An exposed tryptophan flanked by charged residues poses a chemical problem: a binder has to cover a large, greasy ring while accommodating the polar groups around it. A 117-residue nanobody faced such a site on a DUF6922 domain-containing protein from candidate-phyla bacteria.

Target sequence: MNAKKKNGKSNKKKIAPIKFRRSLFWDVDPKTIDPKKHAAYLVERVVELGNDREARWLYHHYPRPLLRSVIKHSRVLHPSSRVLWNELLKK

Starting nanobody: EVQLVESGGGLVQPGGSLTLSCAASGFTISSRSMAWYRQAPGKKRELVAFITKKGETDYMDSVKGRFTISRDNAKNSVYLQMNSLRAEDTAVYYCAANVGLFRKISWGQGTLVTVSS

Modelled complex:
């Protein structure tokens, strides 16, 4: 079982490792995705196209300021996704 | 400017077939993965199929065995052959590409497929 420590920035409780659907990342080799280096890419992709499980992972994996910043500055998010996540990130 | 233009949509009866085409301009598809998405009214856009630059393909479960994605790099085009169409396949179909590594997806404007008796 590989439920070891995640990035740990904003969440004290450990979250089980997520396995993203291959279909979410058809455009790159999934093995080359670094959640730290490619955070904006991951946030945008999951916010726009992710399922509930992937969205929950995103919500708990990254600090609120990072999520807010990516969502604020993204030019690719559908307005409904932006509104939903702005509401989720109020706190 | 990057553009993706879909064509081939229309009205078809259940059990029928359609071929969708996607013509790309402003970049060459030979080094890119390409995908088809669809969006039915009131639903989220969902991935239908993708094809890698090496020609590897995958499909959503409900279309496996009925749909075939293909690419023609010489024509800078991607195709979706849709066979045994069902009412639930009714949607706007979008061609998608990621022109930059770890960048946004580029979308076409879509082509409507209606499956109705």
């Amino acid at each position: 079982m590989n439920a070891k420590k995640k990035n740990g920035k904003s969440n004290k409780k450990k979250i089980a490792p997520i396995k993203f659907r291959r279909s979410l990342f058809w455009d790159v080799d999934p093995k080359t995705i670094d959640p730290k280096k490619h955070a904006a890419y991951l946030v945008e992709r999951v916010v726009e196209l992710g399922n509930d499980r992937e969205a929950r992972w995103l919500y708990h994996h990254y600090p609120r300021p990072l999520l807010r910043s990516v969502i604020k500055h993204s030019r690719v998010l559908h307005p409904s996704s932006r509104v939903l996540w702005n509401e989720l990130l109020k706190k | 400017e990057v553009q993706l233009v879909e064509s081939g949509g229309g009205l078809v009866q259940p059990g029928g077939s359609l071929t969708l085409s996607c013509a790309a301009s402003g970049f060459t598809i030979s080094s890119r993965s390409m995908a088809w998405y669809r969006q039915a009214p009131g639903k989220k856009r969902e991935l239908v199929a993708f094809i890698t630059k090496k020609g590897e393909t995958d499909y959503m479960d409900s279309v496996k065995g009925r749909f075939t994605i293909s690419r023609d790099n010489a024509k800078n085009s991607v195709y979706l052959q849709m066979n045994s169409l069902r009412a639930e396949d009714t949607a706007v179909y979008y061609c998608a590409a990621n022109v930059g590594l770890f960048r946004k997806i580029s979308w076409g404007q879509g082509t409507l497929v209606t499956v109705s008796s």

All structures and changes in binding were computed, and none was measured. Numbering is sequential along each chain and follows no antibody scheme.

At the start, target W26 lay in a loop surrounded by binder S33, A35, Y37, L47, F50, A96 and I105, while CDR3 also reached the neighbouring target helices. A script made each variant from the incumbent, the best design up to that point.

F102V replaced a CDR3 phenylalanine that rested against target V28, T32, I33, H38 and Y41. Carrying it, the nanobody was predicted to be a weaker binder than the incumbent. Valine held no steady contact, probably because it was too short to reach this patch.

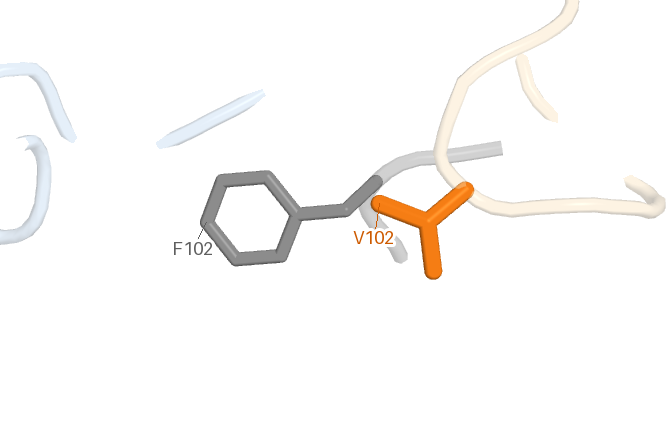
F102V, with the old binder laid onto the new pose, the old side chain gray and the new one orange; target residues, otherwise blue, are too distant to be drawn. Only one of the repeated predictions is pictured each time, with dashes for its possible hydrogen bonds; the text goes by what most predictions agree on, which may be fewer bonds.

L101I altered the adjacent CDR3 leucine, which only grazed target V28. Against the incumbent, predicted binding was about equivalent, and leucine stayed. Isoleucine found no lasting partner, suggesting that this side chain contributed little.

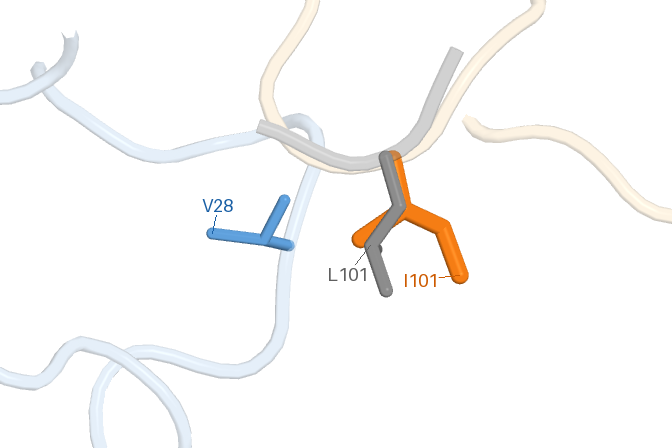
L101I beside target V28.

I105L changed a CDR3 isoleucine lying against target W26 and R45. In the model, it rendered the nanobody more potent at binding, and this variant became the incumbent. Leucine kept both partners, perhaps fitting better with its branch farther from the backbone. Binder R45 and W107 took over from K104 against target V76, and binder S33 lost its hydrogen bond to the target W26 backbone.

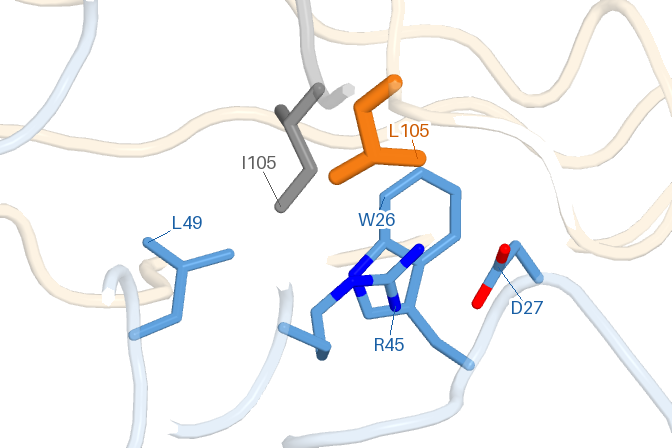
I105L with target W26, D27, R45 and L49.

A96K put lysine at the base of CDR3, where alanine had touched target W26. In this variant, the predicted association was far weaker than in the incumbent. No reliable binding geometry emerged, so no contacts could be assigned. There was probably too little room for a long side chain beside the indole.

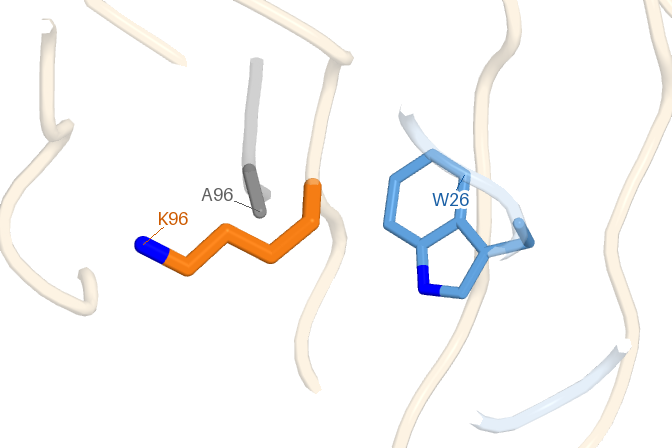
A96K beside target W26.

F102V was then made in the L105 background, where the phenylalanine still met the same target patch. The variant seemed, by computation, to bind far less strongly than the incumbent. Valine again appeared unable to reach the target. Binder R103 settled against target Y41, while binder R45 and W107 left target V76.

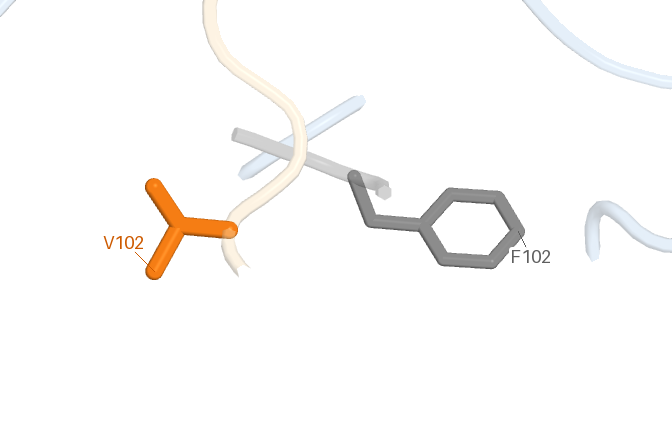
F102V, with the old binder laid onto the new pose and no target residue near enough to draw.

M34Y replaced a CDR1 methionine that only brushed target W26. With it, predicted binding came out stronger, and Y34 joined L105 in the incumbent. Tyrosine was equally peripheral, so its own contacts did not explain the gain. Elsewhere, binder E56 formed a salt bridge with target R22, and binder L47 drew away from target W26.

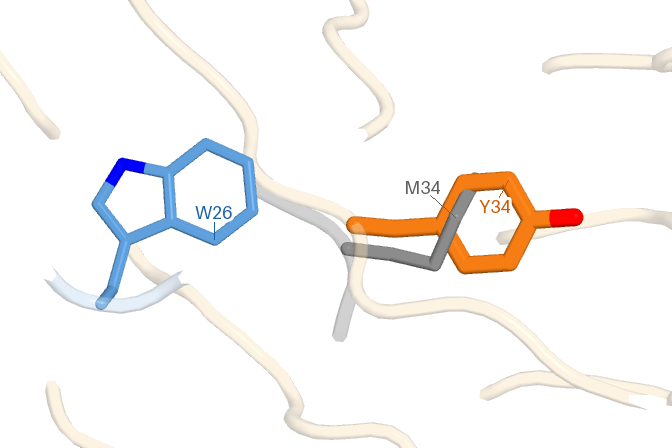
M34Y near target W26.

K104Y exchanged a CDR3 lysine that by then lay against target E44. Carrying it, the nanobody was expected to be a stronger binder than the incumbent, and the replacement was kept. Tyrosine leaned on target V76, which binder W107 no longer touched. An aromatic ring plausibly suited that nonpolar side chain better than a flexible, charged lysine did.

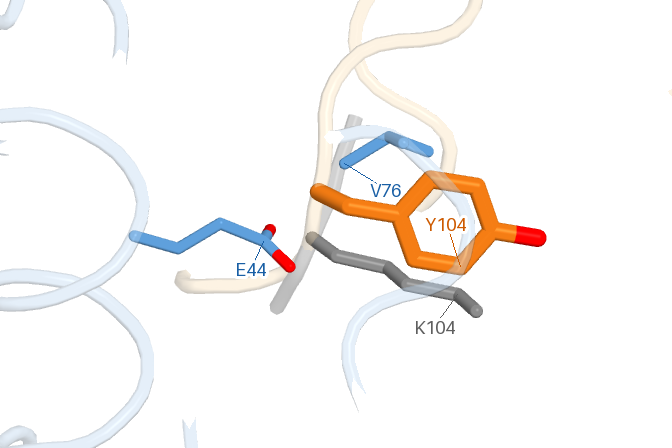
K104Y with target E44 and V76.

Y34M restored methionine where tyrosine skimmed target W26. Set against the incumbent, its computed binding was weaker, so Y34 stayed. Methionine also hardly met the target. Binder L47 regained target W26 and binder N98 hydrogen-bonded to target D27, but binder S33 lost D27 and the salt bridge to target R22 disappeared. Position 34 may have acted indirectly, by shaping the nanobody's binding face.

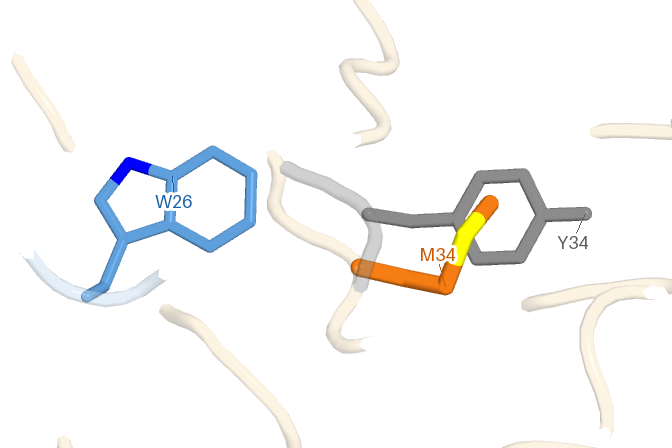
Y34M near target W26.

E56S removed the CDR2 carboxylate that paired with target R22. The prediction left the nanobody about equally potent at binding, and the incumbent stood. Serine made only glancing contact with that arginine. The salt bridge was apparently worth little, as is common where water competes, and so was unlikely to explain the benefit of Y34.

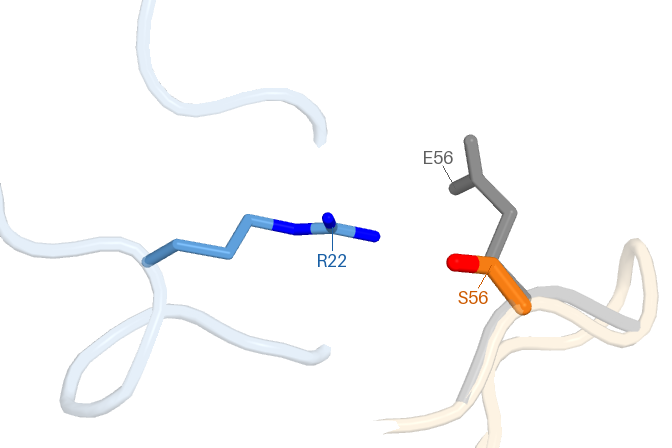
E56S beside target R22.

L105P placed proline where leucine lay against target W26 and R45. In this variant, the modelled interaction was far weaker than in the incumbent. Proline kept the tryptophan but lost the arginine; binder S33 also left target D27, while binder F50 gained target S23. Proline's short reach and constrained backbone were both plausible causes.

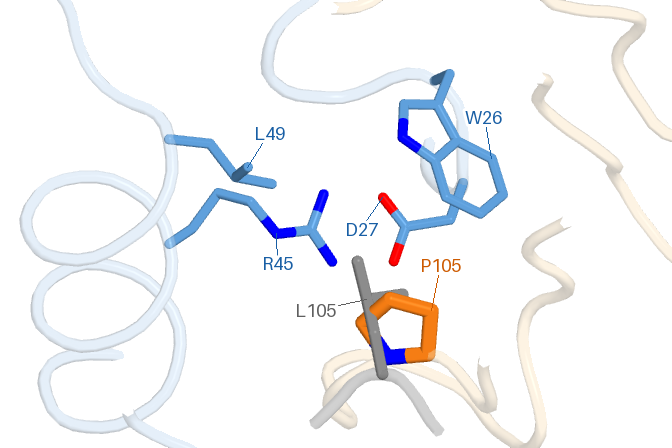
L105P with target W26, D27, R45 and L49.

F50W enlarged a CDR2 ring that contacted target R22 and W26. This variant appeared in the prediction to bind less strongly than the incumbent. Tryptophan retained both partners, and binder L47 returned to target W26, so the contacts offered no explanation. The bigger ring may simply have fitted less comfortably.

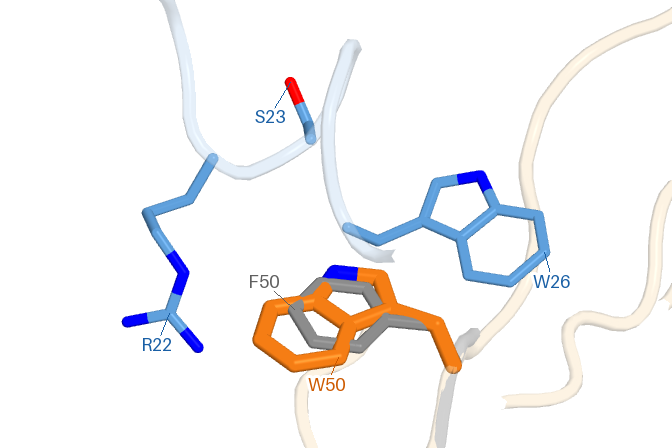
F50W with target R22, S23 and W26.

F102I substituted isoleucine for the ring spanning target V28, T32, I33, H38 and Y41. With it, computed binding came out far weaker than for the incumbent. Like valine, isoleucine made no stable contact. Gains by binder L47, N98 and R103, on target W26, D27 and Y41 respectively, did not compensate. Hydrophobicity was apparently insufficient in a short, beta-branched side chain.

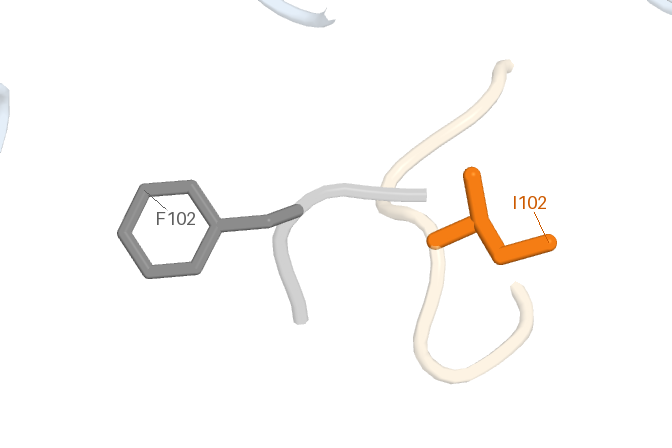
F102I, with the old binder laid onto the new pose and no target residue near enough to draw.

A96Y introduced a phenol ring where alanine's methyl met target W26. Carrying it, the nanobody was predicted to be a far weaker binder than the incumbent. Tyrosine touched W26 and hydrogen-bonded to target R45, but the pose shifted. Binder Y37 no longer packed against target W26, binder S33 left target D27, and the salt bridge broke. As with lysine, crowding was the likely cause.

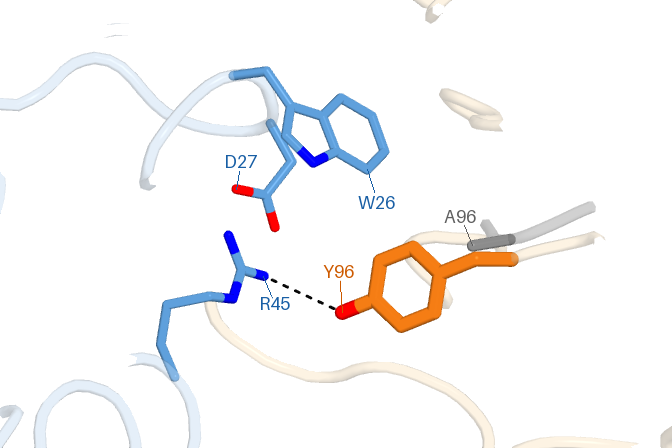
A96Y with target W26, D27 and R45.

N98R brought a positive charge to CDR3 where asparagine adjoined target D27. Compared with the incumbent, predicted binding was weaker. Arginine stayed against D27 and hydrogen-bonded to its backbone, but formed no salt bridge. Binder A96 lost target W26 as binder L47 gained it, suggesting that the longer side chain disturbed how the indole sat.

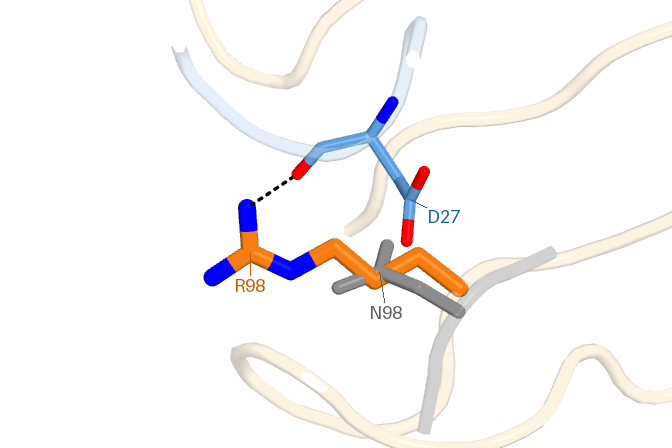
N98R beside target D27.

F102M set a flexible thioether in place of the ring on the target patch around H38 and Y41. In the model, it rendered the nanobody less potent at binding than the incumbent. Methionine preserved all of phenylalanine's partners; binder K44 also hydrogen-bonded to the target G50 backbone, and binder L47 met target W26. Its reach probably made the loss milder than with isoleucine, though a flat, rigid ring seemed better still.

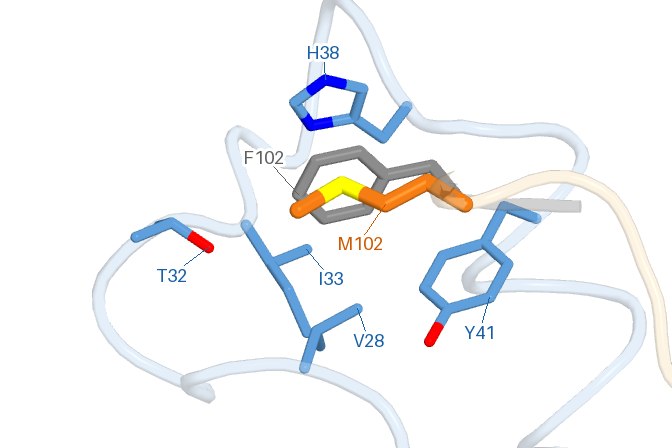
F102M with target V28, T32, I33, H38 and Y41.

T52K lengthened a CDR2 residue that lightly touched target R22 and W26. In this variant, the computed hold on the target was weaker than in the incumbent. Lysine merely grazed target W26 and V28, while binder K44 gained a hydrogen bond to the target G50 backbone. Extra length and an unpaired charge may have been costly here.

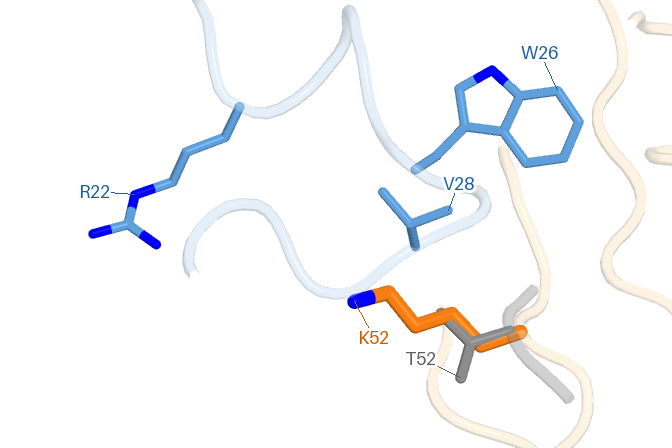
T52K with target R22, W26 and V28.

T52W put an indole at that same position on the fringe of target R22 and W26. The variant seemed, as modelled, to bind far less strongly than the incumbent. Tryptophan pressed against target W26, V28 and D29, and the pose moved. Binder Y104 reached target W26 and Y41, and binder R45 met target H78, but binder L105 lost both its partners and the salt bridge opened. The added bulk probably levered the nanobody out of position.

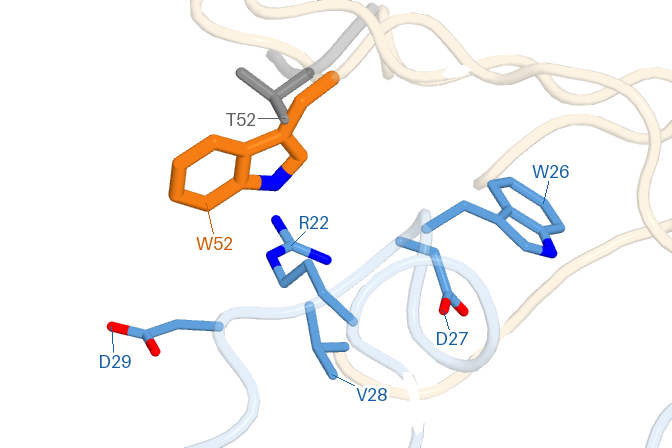
T52W with target R22, W26, D27, V28 and D29.

The best-ranked design of the series carried M34Y, K104Y and I105L. It was predicted to bind far better than the start, with a confidently modelled interface.

Final nanobody: EVQLVESGGGLVQPGGSLTLSCAASGFTISSRSYAWYRQAPGKKRELVAFITKKGETDYMDSVKGRFTISRDNAKNSVYLQMNSLRAEDTAVYYCAANVGLFRYLSWGQGTLVTVSS

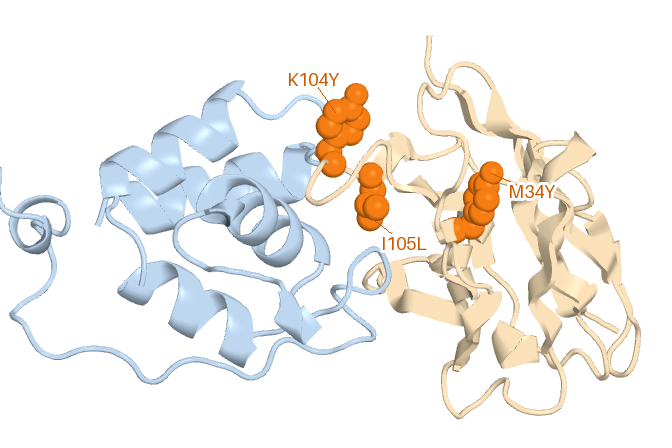
The whole final complex, with the target pale blue, the binder pale orange, and the changed side chains Y34, Y104 and L105 as orange spheres.

The predictions favored a snug enclosure for target W26, built from small binder residues at S33, A35 and A96, a hydrogen-bonding Y37, phenylalanine over tryptophan at 50, and leucine over isoleucine or proline at 105. A second anchor needed the reach, and preferably the ring, of binder F102 against target V28, T32, I33, H38 and Y41. Around these, they preferred binder Y104 against target V76, asparagine over arginine at binder 98 beside target D27, and tyrosine at binder 34, apparently for indirect reasons. Binder positions 56 and 101 tolerated the replacements tried. The things to avoid in the binder were short, branched side chains at 102, proline at 105, and long or bulky residues at 52 and 96, even when they added contacts of their own.